Client: Which surface of this archaeal HEPN domain-containing protein does the antibody cover? Here are the sequences.

Target: MGNYHELINKAQKEINSSDHLLFVTYNIVKDSKFVFSVTNQLIDAVKYALEALLEFERKSKLIEPYPKQFNFMVETFKKKVSERREFDERTLIFLTKLVVMEQTINTSSLHFRRGDTYVLADEEFGTQAIELQTIKSYFSSAQEFVTKVGDIIEQD

Starting antibody: VH: QVQLVQSGAEVKKPGESLKISCKGSGYNFTYHEIGWVRQKPGKGLEWVGIILIDLSETRYSPSFQGLVTFSADKSSSTAYLQWSSLQASDTAIYYCARFGSRGRSPAMDVWGQGTTVTVSS VL: QSVLTQPPSASGTPGQRVTISCSGGSSNIGSNGVNWYQQLPATAPKLLIYNNNKRPSGVSDRFSGSKSGTSASLAISGLQSVDEADYFCAAIDDKLSSILFGGGTKLTVL

In silico complex, binder last:
Amino acid sequence: MGNYHELINKAQKEINSSDHLLFVTYNIVKDSKFVFSVTNQLIDAVKYALEALLEFERKSKLIEPYPKQFNFMVETFKKKVSERREFDERTLIFLTKLVVMEQTINTSSLHFRRGDTYVLADEEFGTQAIELQTIKSYFSSAQEFVTKVGDIIEQD
Amino acid sequence: QVQLVQSGAEVKKPGESLKISCKGSGYNFTYHEIGWVRQKPGKGLEWVGIILIDLSETRYSPSFQGLVTFSADKSSSTAYLQWSSLQASDTAIYYCARFGSRGRSPAMDVWGQGTTVTVSS
Amino acid sequence: QSVLTQPPSASGTPGQRVTISCSGGSSNIGSNGVNWYQQLPATAPKLLIYNNNKRPSGVSDRFSGSKSGTSASLAISGLQSVDEADYFCAAIDDKLSSILFGGGTKLTVL
Repeated sequence: MGNYHELINKAQKEINSSDHLLFVTYNIVKDSKFVFSVTNQLIDAVKYALEALLEFERKSKLIEPYPKQFNFMVETFKKKVSERREFDERTLIFLTKLVVMEQTINTSSLHFRRGDTYVLADEEFGTQAIELQTIKSYFSSAQEFVTKVGDIIEQD
Repeated sequence: QVQLVQSGAEVKKPGESLKISCKGSGYNFTYHEIGWVRQKPGKGLEWVGIILIDLSETRYSPSFQGLVTFSADKSSSTAYLQWSSLQASDTAIYYCARFGSRGRSPAMDVWGQGTTVTVSS
Repeated sequence: QSVLTQPPSASGTPGQRVTISCSGGSSNIGSNGVNWYQQLPATAPKLLIYNNNKRPSGVSDRFSGSKSGTSASLAISGLQSVDEADYFCAAIDDKLSSILFGGGTKLTVL
């Protein structure tokens, strides 16, 4: 049962774990490693939820088969789904930011902690910081996206 | 119902090893952190540390760093507290407790019944 | 190292209101919420108050909490004999990345 119901359940699991890391664990142990862990979990949650939505749409014959890479799924969502399912522009901006964040994580060669900031560094192109407040904002956007996808799937 | 059930009382000699357990039921064990709290005879509560079940990460109070080890088995919903070499000063009741929902002041909302460890020479 | 300071004992008669103080510093109570735990004789602690003044389901509204600056207070109104217990305040300390407990207050109901 690798169907869209299982995918949305995986997304919710990542959201639940992120909630505890950000708002319980981090308040006990102020270690920005957990900010990085949540970043990866939110990317995974959004990827699971996006794939769930697109599989639901494909099996409903509302879209054609699509490439399963994250950036291509976001493009398919933008072009074929977002307006019809009444997602706003802020959702697209958020999904795009996560695609870029995943790419940055995958290409960075050095990671280190600086206070409540987690730094991703590239030998040739400098550093990018993952900050706690940014990830709290991403958590809210990810939870909203996963919830809306779950609602769409359940209403059918 | 949400429950933490701890292993039974232990009587040990200095230098012996020990592993005590804390089994969770009635909730998703991996979604909640487990804290460990010590209470020496006639004394108050002391923080030992925390285990993040989902990530298999541990953090110890400075007073306990290097003295104990936490672990967990996700498949049996059980957390463990372990000593490699007990001392008489380890004589105490050891509680496990679950952290509840999010908030600015995370709280231990469910406690085990405690495991009494007696270390005497 | 640092502990939260509580009076070692308190007492009252049935029906009275009793308060228990808890004093800390800027890195713990001053920056984080305060939890209170009740420990009845020979039992495990039980969460009584969290985030300064919130009660879990099942905790009587006779118990209330407050925080001001680096100090916190637990109030018990309508004191009953079943309230005889040890009471501990607790807060996260940001510098230690640990939970600090108060030394505990033994409440006696006369």

Consultant: It covers mainly two helices and the loop joining them. With no assay performed, every structure and binding effect here is a model's prediction. Antibody residues carry VH or VL, and the rest are the target's. Numbering is sequential along each chain, without an antibody scheme.

Client: What does the replacement VH G103T do?

Consultant: This CDR-H3 glycine has no stable contact with the target. The variant comes out behind in the prediction, and its position on the target is uncertain. Contacts don't explain why; the starting loop may depend on glycine's flexibility.

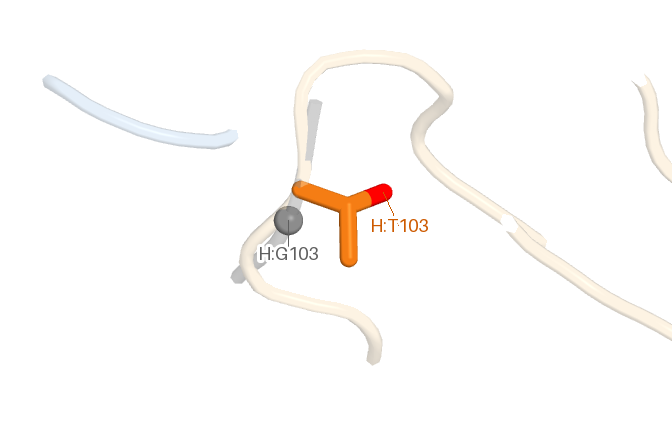
VH G103T, with no target residue near enough to draw; close-ups show old side chains in gray, new ones in orange and target residues in blue. Only one of the repeated predictions is pictured each time, with dashes for its possible hydrogen bonds; the description keeps to bonds found in a majority of the models.

Client: And VH G100R/P106L?

Consultant: In CDR-H3, VH G100 grazes H20 and V24, while VH P106 rests against I28. The pair is expected to reduce affinity sharply, and no reliable complex emerges. Arginine could crowd the helix, or losing proline could loosen the loop, but this variant cannot separate the two.

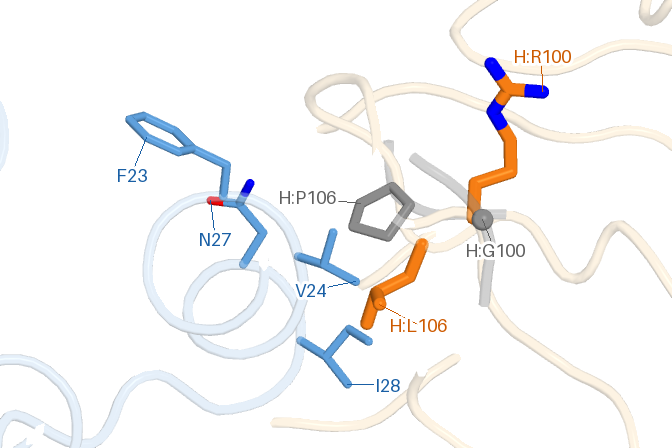
VH G100R/P106L laid onto the earlier design's pose, with target F23, V24, N27 and I28.

Client: What about serine, VH G103S?

Consultant: Again the glycine being replaced has no lasting target contact. Serine is expected to hurt binding too, leaving the docking in doubt. Since it is so small, the starting loop's backbone preferences seem a likelier cause than bulk.

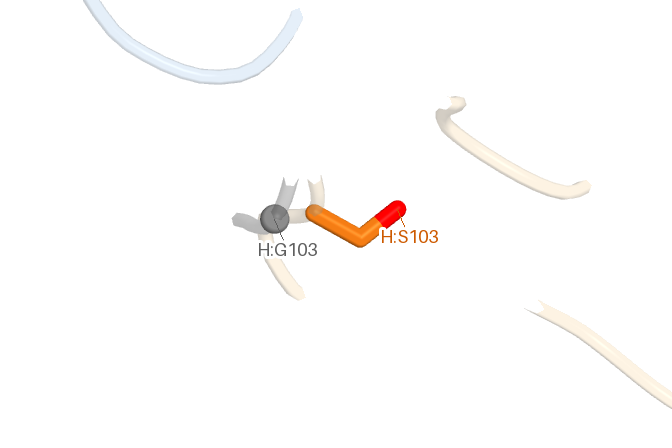
VH G103S, with no target residue close enough to draw.

Client: How does VL S97Y fare?

Consultant: This CDR-L3 serine only brushes I28. Tyrosine comes out behind in the prediction. The ring may fit poorly beside the target's loop, though the modelled arrangement is too uncertain to tell.

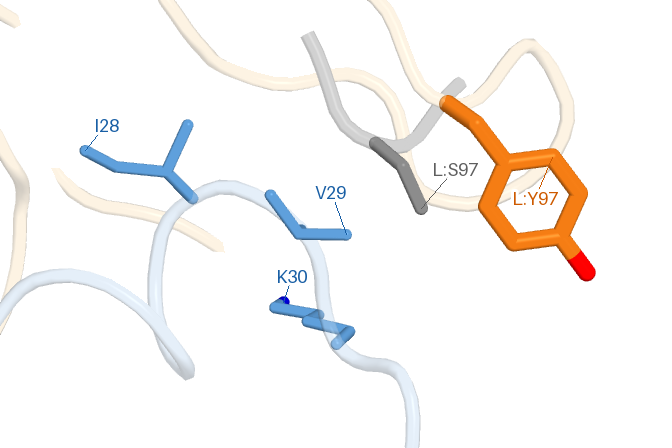
VL S97Y with target I28, V29 and K30.

Client: What happens with VH Y31H/VH E33T/VL I92V?

Consultant: In CDR-H1, VH Y31 lies against K13 and N16, its backbone hydrogen-bonding to H20, and VH E33 hydrogen-bonds to H20 and T25. In CDR-L3, VL I92 touches I28. Together the replacements are expected to enhance affinity, making this the current lead.

VH H31 keeps those contacts, reaches S17 and hydrogen-bonds to the backbone of K13. VH T33 retains the hydrogen bonds and adds one from its backbone to H20, while VL V92 meets both N27 and I28. Smaller side chains may let the helix sit closer, and threonine avoids burying a charge, but no single replacement can take the credit.

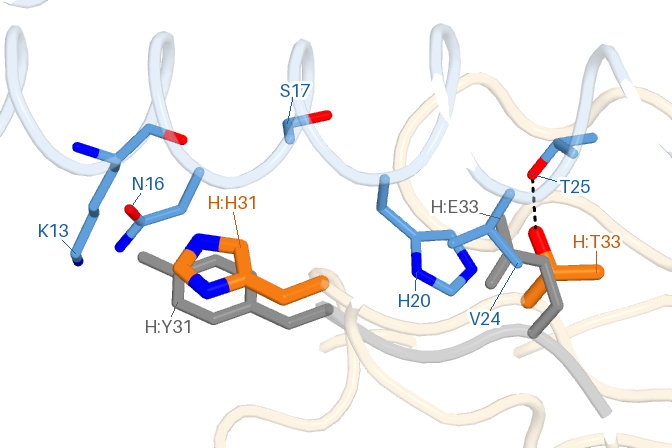
VH Y31H/E33T with target K13, N16, S17, H20, V24 and T25.

Client: What does VH P106L do alone?

Consultant: In the current lead, this proline nestles against V24, N27 and I28. Leucine comes out far behind in the prediction, without a trustworthy placement on the target. It is hydrophobic too, so proline's compact ring and backbone restraint probably matter. That could also account for the earlier result with VH G100R/P106L.

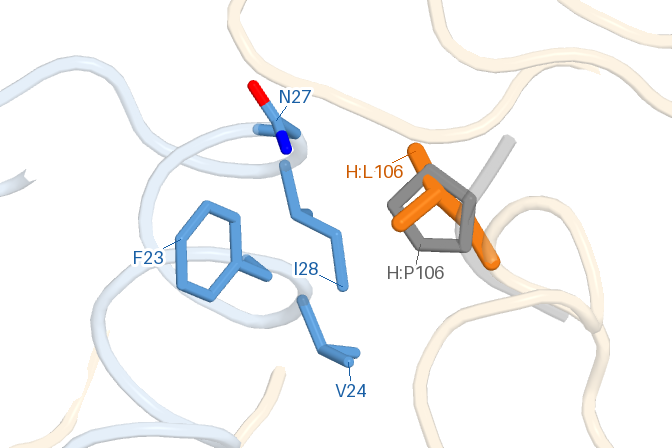
VH P106L with target F23, V24, N27 and I28.

Client: And VH L52I/S101Q?

Consultant: VH L52, in CDR-H2, contacts L21, T25 and F34, while VH S101, in CDR-H3, skims V24. This variant is expected to help binding greatly and becomes the current lead.

VH I52 keeps T25 and F34, and nearby VH L55 now also reaches F34 and S37. VH Q101 makes no persistent contact. CDR-H2 may settle better on this hydrophobic patch, but the contacts hardly explain so large a gain or show which replacement supplies it.

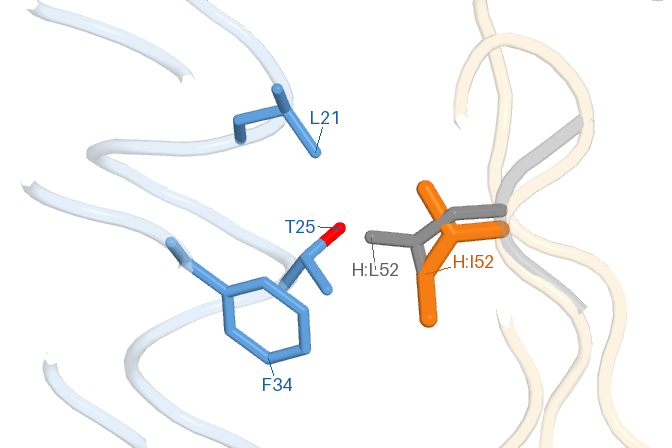
VH L52I with target L21, T25 and F34.

Client: What about VH R102L?

Consultant: This CDR-H3 arginine forms a salt bridge with D19 and leans on F23. The prediction comes out about level, so the current lead stays. Leucine holds neither contact, and VH H31 and VH G103 lose some of theirs, but VH Q101 now hydrogen-bonds to D19 and H20. That may compensate for the salt bridge.

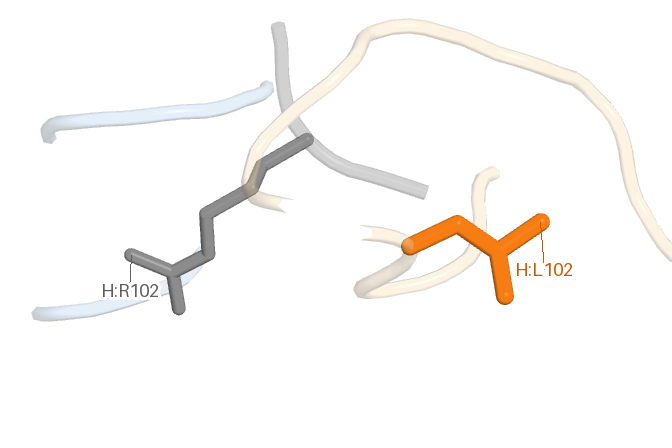
VH R102L, with the old binder laid onto the new pose and no target residue near enough to draw.

Client: How does VH D54Q/F99N/R102Y compare?

Consultant: VH D54, in CDR-H2, hydrogen-bonds to S17 and Q41. VH F99, in CDR-H3, covers V24 and I28, and VH R102 engages D19 and F23. A large reduction in affinity is expected.

VH Q54 keeps only S17, VH N99 keeps only I28, and VH T33 loses its hydrogen bond to T25. VH Y102 finds no steady partner, though VH R104 takes over D19 and F23. Since losing that arginine was tolerated before, I suspect the other replacements, especially polar asparagine on a hydrophobic patch.

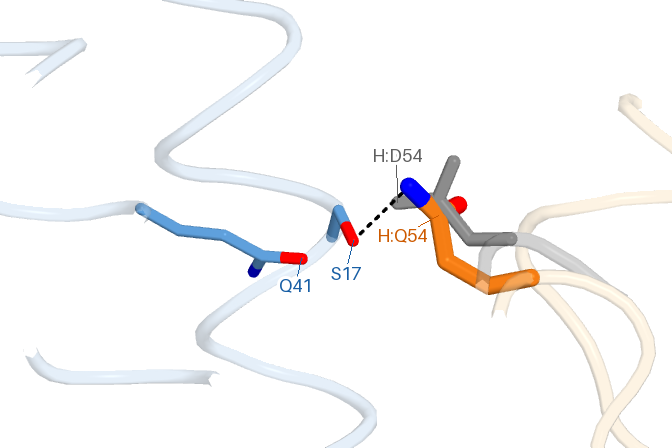
VH D54Q with target S17 and Q41.

Client: And VH I50F/VH E57I/VL S97K?

Consultant: In CDR-H2, VH I50 touches I28 and VH E57 makes a salt bridge with K33. VL S97 sits against V29. The combination is expected to hurt binding badly.

VH F50 spreads across T25, I28, V29 and F34, and VL K97 still meets V29. However, VH I57 gives up the salt bridge for glancing contact with F34 and S37, and VH H31 loses its backbone bond to H20. The lost charge pair or crowding by the ring may outweigh the added packing.

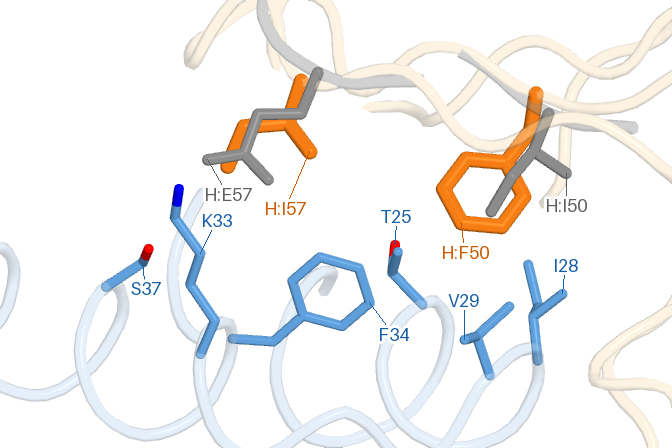
VH I50F/E57I with target T25, I28, V29, K33, F34 and S37.

Client: What happens with VH T33K/L55I/R59Y?

Consultant: VH T33 hydrogen-bonds to H20 and T25, and VH L55 contacts L21, F34 and S37. VH R59, in CDR-H2, lies along V29 and F34 and pairs with D31, although it is near the similarly charged R113. This variant falls far behind in the prediction, and where it sits is unclear. Lysine may be too long for threonine's site, and tyrosine cannot form the salt bridge, but neither cause is isolated.

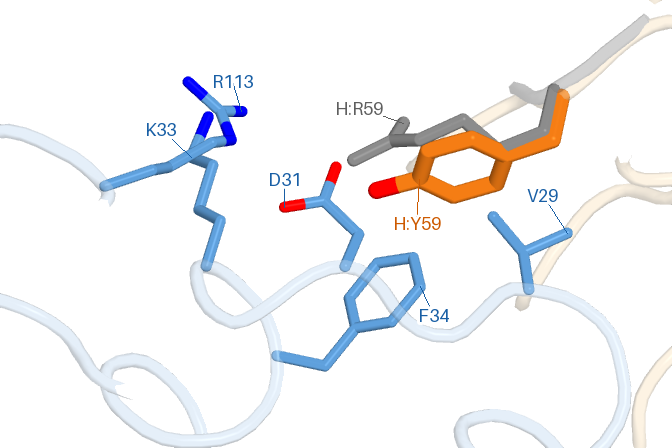
VH R59Y laid onto the earlier design's pose, with target V29, D31, K33, F34 and R113.

Client: What about VH H31S/T33L/R59W?

Consultant: VH H31 touches N16 and S17, with a backbone bond to H20. VH T33 bonds to H20 and T25, and VH R59 pairs with D31. These replacements are expected to reduce affinity.

VH S31 keeps the packing but loses the bond. VH L33 retains its backbone bond to H20, yet its side chain cannot hydrogen-bond. VH W59 covers V29, D31, K33 and F34 without a salt bridge. Nonpolar contact seems a poor substitute for these polar pairings.

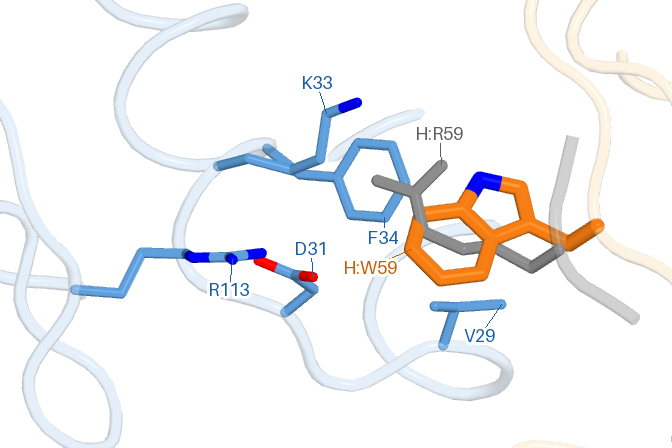
VH R59W with target V29, D31, K33, F34 and R113.

Client: What does VH G103T do in the current lead?

Consultant: Here the glycine's backbone hydrogen-bonds to N27. The replacement is expected to leave affinity about unchanged and is not kept. Threonine makes no stable contact, and VH P106 slips off V24. The earlier penalty therefore seems to depend on the surrounding sequence, for reasons the contacts don't reveal.

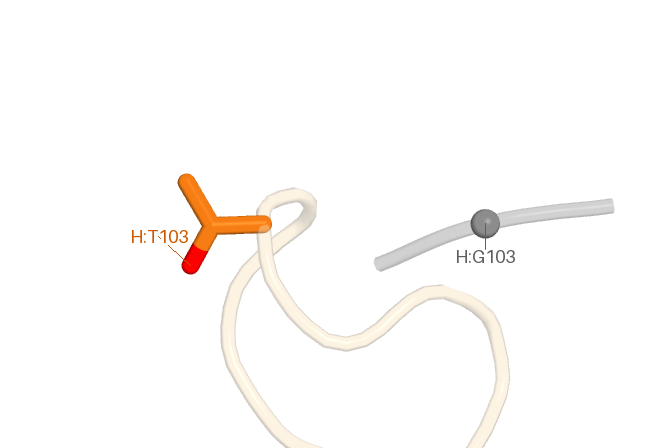
VH G103T, with the old binder laid onto the new pose and no target residue close enough to draw.

Client: And VH I52F?

Consultant: The isoleucine rests on T25 and F34. Phenylalanine comes out ahead in the prediction and joins the current lead. Its ring lies against S17, H20 and L21 instead. VH L55 loses its packing, while VH T33 gains contact with H20, VH E57 with F34, and VL I99 with I28. A broad, flat ring probably fits this helix face better than a branched side chain.

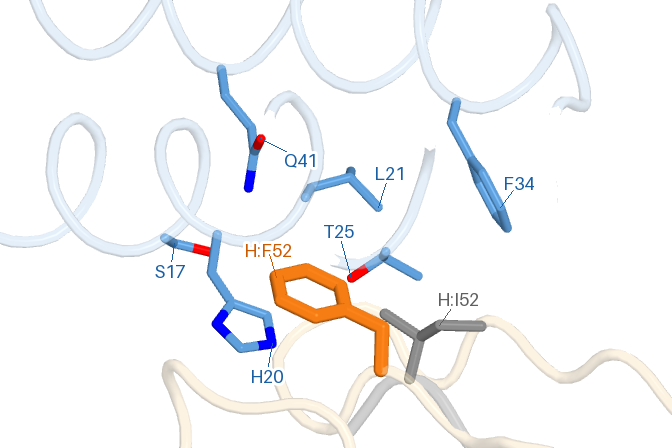
VH I52F with target S17, H20, L21, T25, F34 and Q41.

Client: How does VH G100S/VH G103W/VL S97R fare?

Consultant: VH G100 lightly meets H20 and V24, VH G103 now has no steady partner, and VL S97 grazes I28 and V29. The variant is roughly even in the prediction, so the current lead stands.

Serine and tryptophan add no contacts, while VL R97 forms a salt bridge with D31. VH R102 leaves D19 and F23, and VH Q101 and VH R104 engage D19 instead. Gains and losses may cancel.

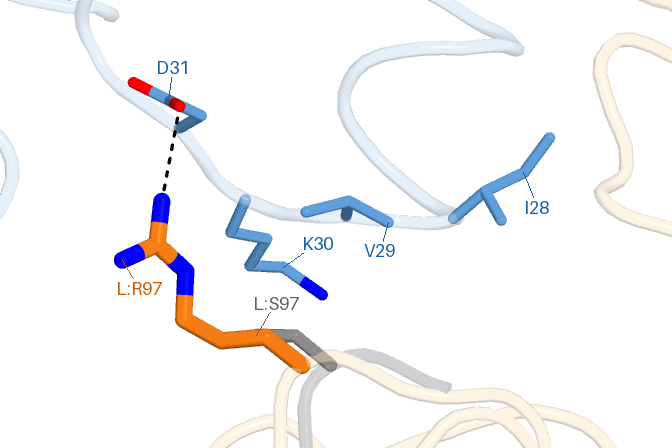
VL S97R with target I28, V29, K30 and D31.

Client: What about VH F52L/VL D94L?

Consultant: VH F52 covers S17, H20 and L21, and VL D94, in CDR-L3, forms a salt bridge with K30. Changing both is expected to hurt binding severely.

VH L52 returns to L21, T25 and F34, VL L94 scarcely reaches K30, and both VH I50 and VL I99 lose I28. Giving up the ring and the salt bridge probably both contribute, in unknown shares.

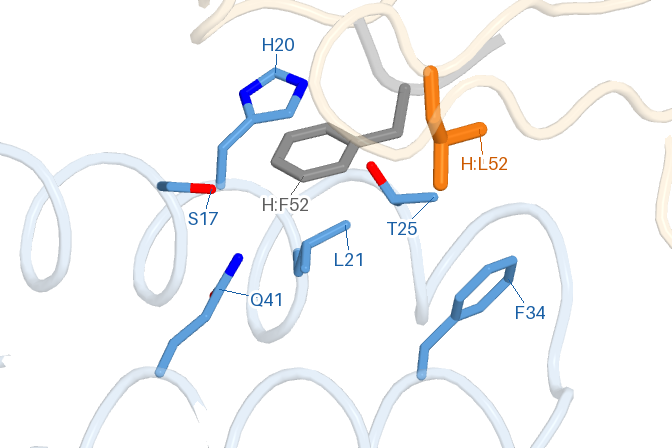
VH F52L with target S17, H20, L21, T25, F34 and Q41.

Client: Which design is best overall?

Consultant: The one carrying VH Y31H/E33T/L52F/S101Q and VL I92V. It comes out far ahead of the start in the prediction, with a confidently modelled interface.

Its sequence is: VH: QVQLVQSGAEVKKPGESLKISCKGSGYNFTHHTIGWVRQKPGKGLEWVGIIFIDLSETRYSPSFQGLVTFSADKSSSTAYLQWSSLQASDTAIYYCARFGQRGRSPAMDVWGQGTTVTVSS VL: QSVLTQPPSASGTPGQRVTISCSGGSSNIGSNGVNWYQQLPATAPKLLIYNNNKRPSGVSDRFSGSKSGTSASLAISGLQSVDEADYFCAAVDDKLSSILFGGGTKLTVL

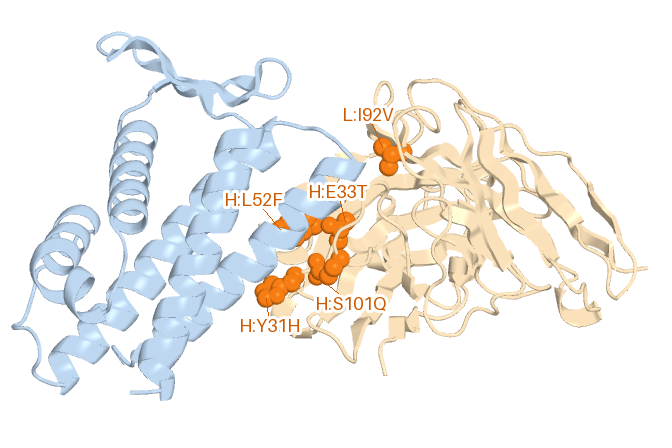
The whole final complex, with the target pale blue, the binder pale orange and side chains that differ from the start as orange spheres.

Client: So what does this target want from a binder?

Consultant: Along the helix from K13 to T25, the predictions favor an aromatic ring at VH 52 and a small hydrogen-bonding side chain at VH 33, with histidine at VH 31 and aspartate at VH 54 as polar partners. Around I28, they favor hydrophobic packing from VH I50, VH F99, VL V92, VL I99 and especially VH P106. Around the target's loop, they favor complementary charges: VL D94 for K30, VH R59 for D31 and VH E57 for K33. Much of this comes from combined replacements, so individual roles remain inferences.

VH 102 is more forgiving, as is VH 103 in the later leads. The predictions argue against leucine at VH 106, tyrosine at VL 97, and combinations that put a longer side chain at VH 33, make VH 99 polar or trade the salt bridges around that loop for nonpolar bulk.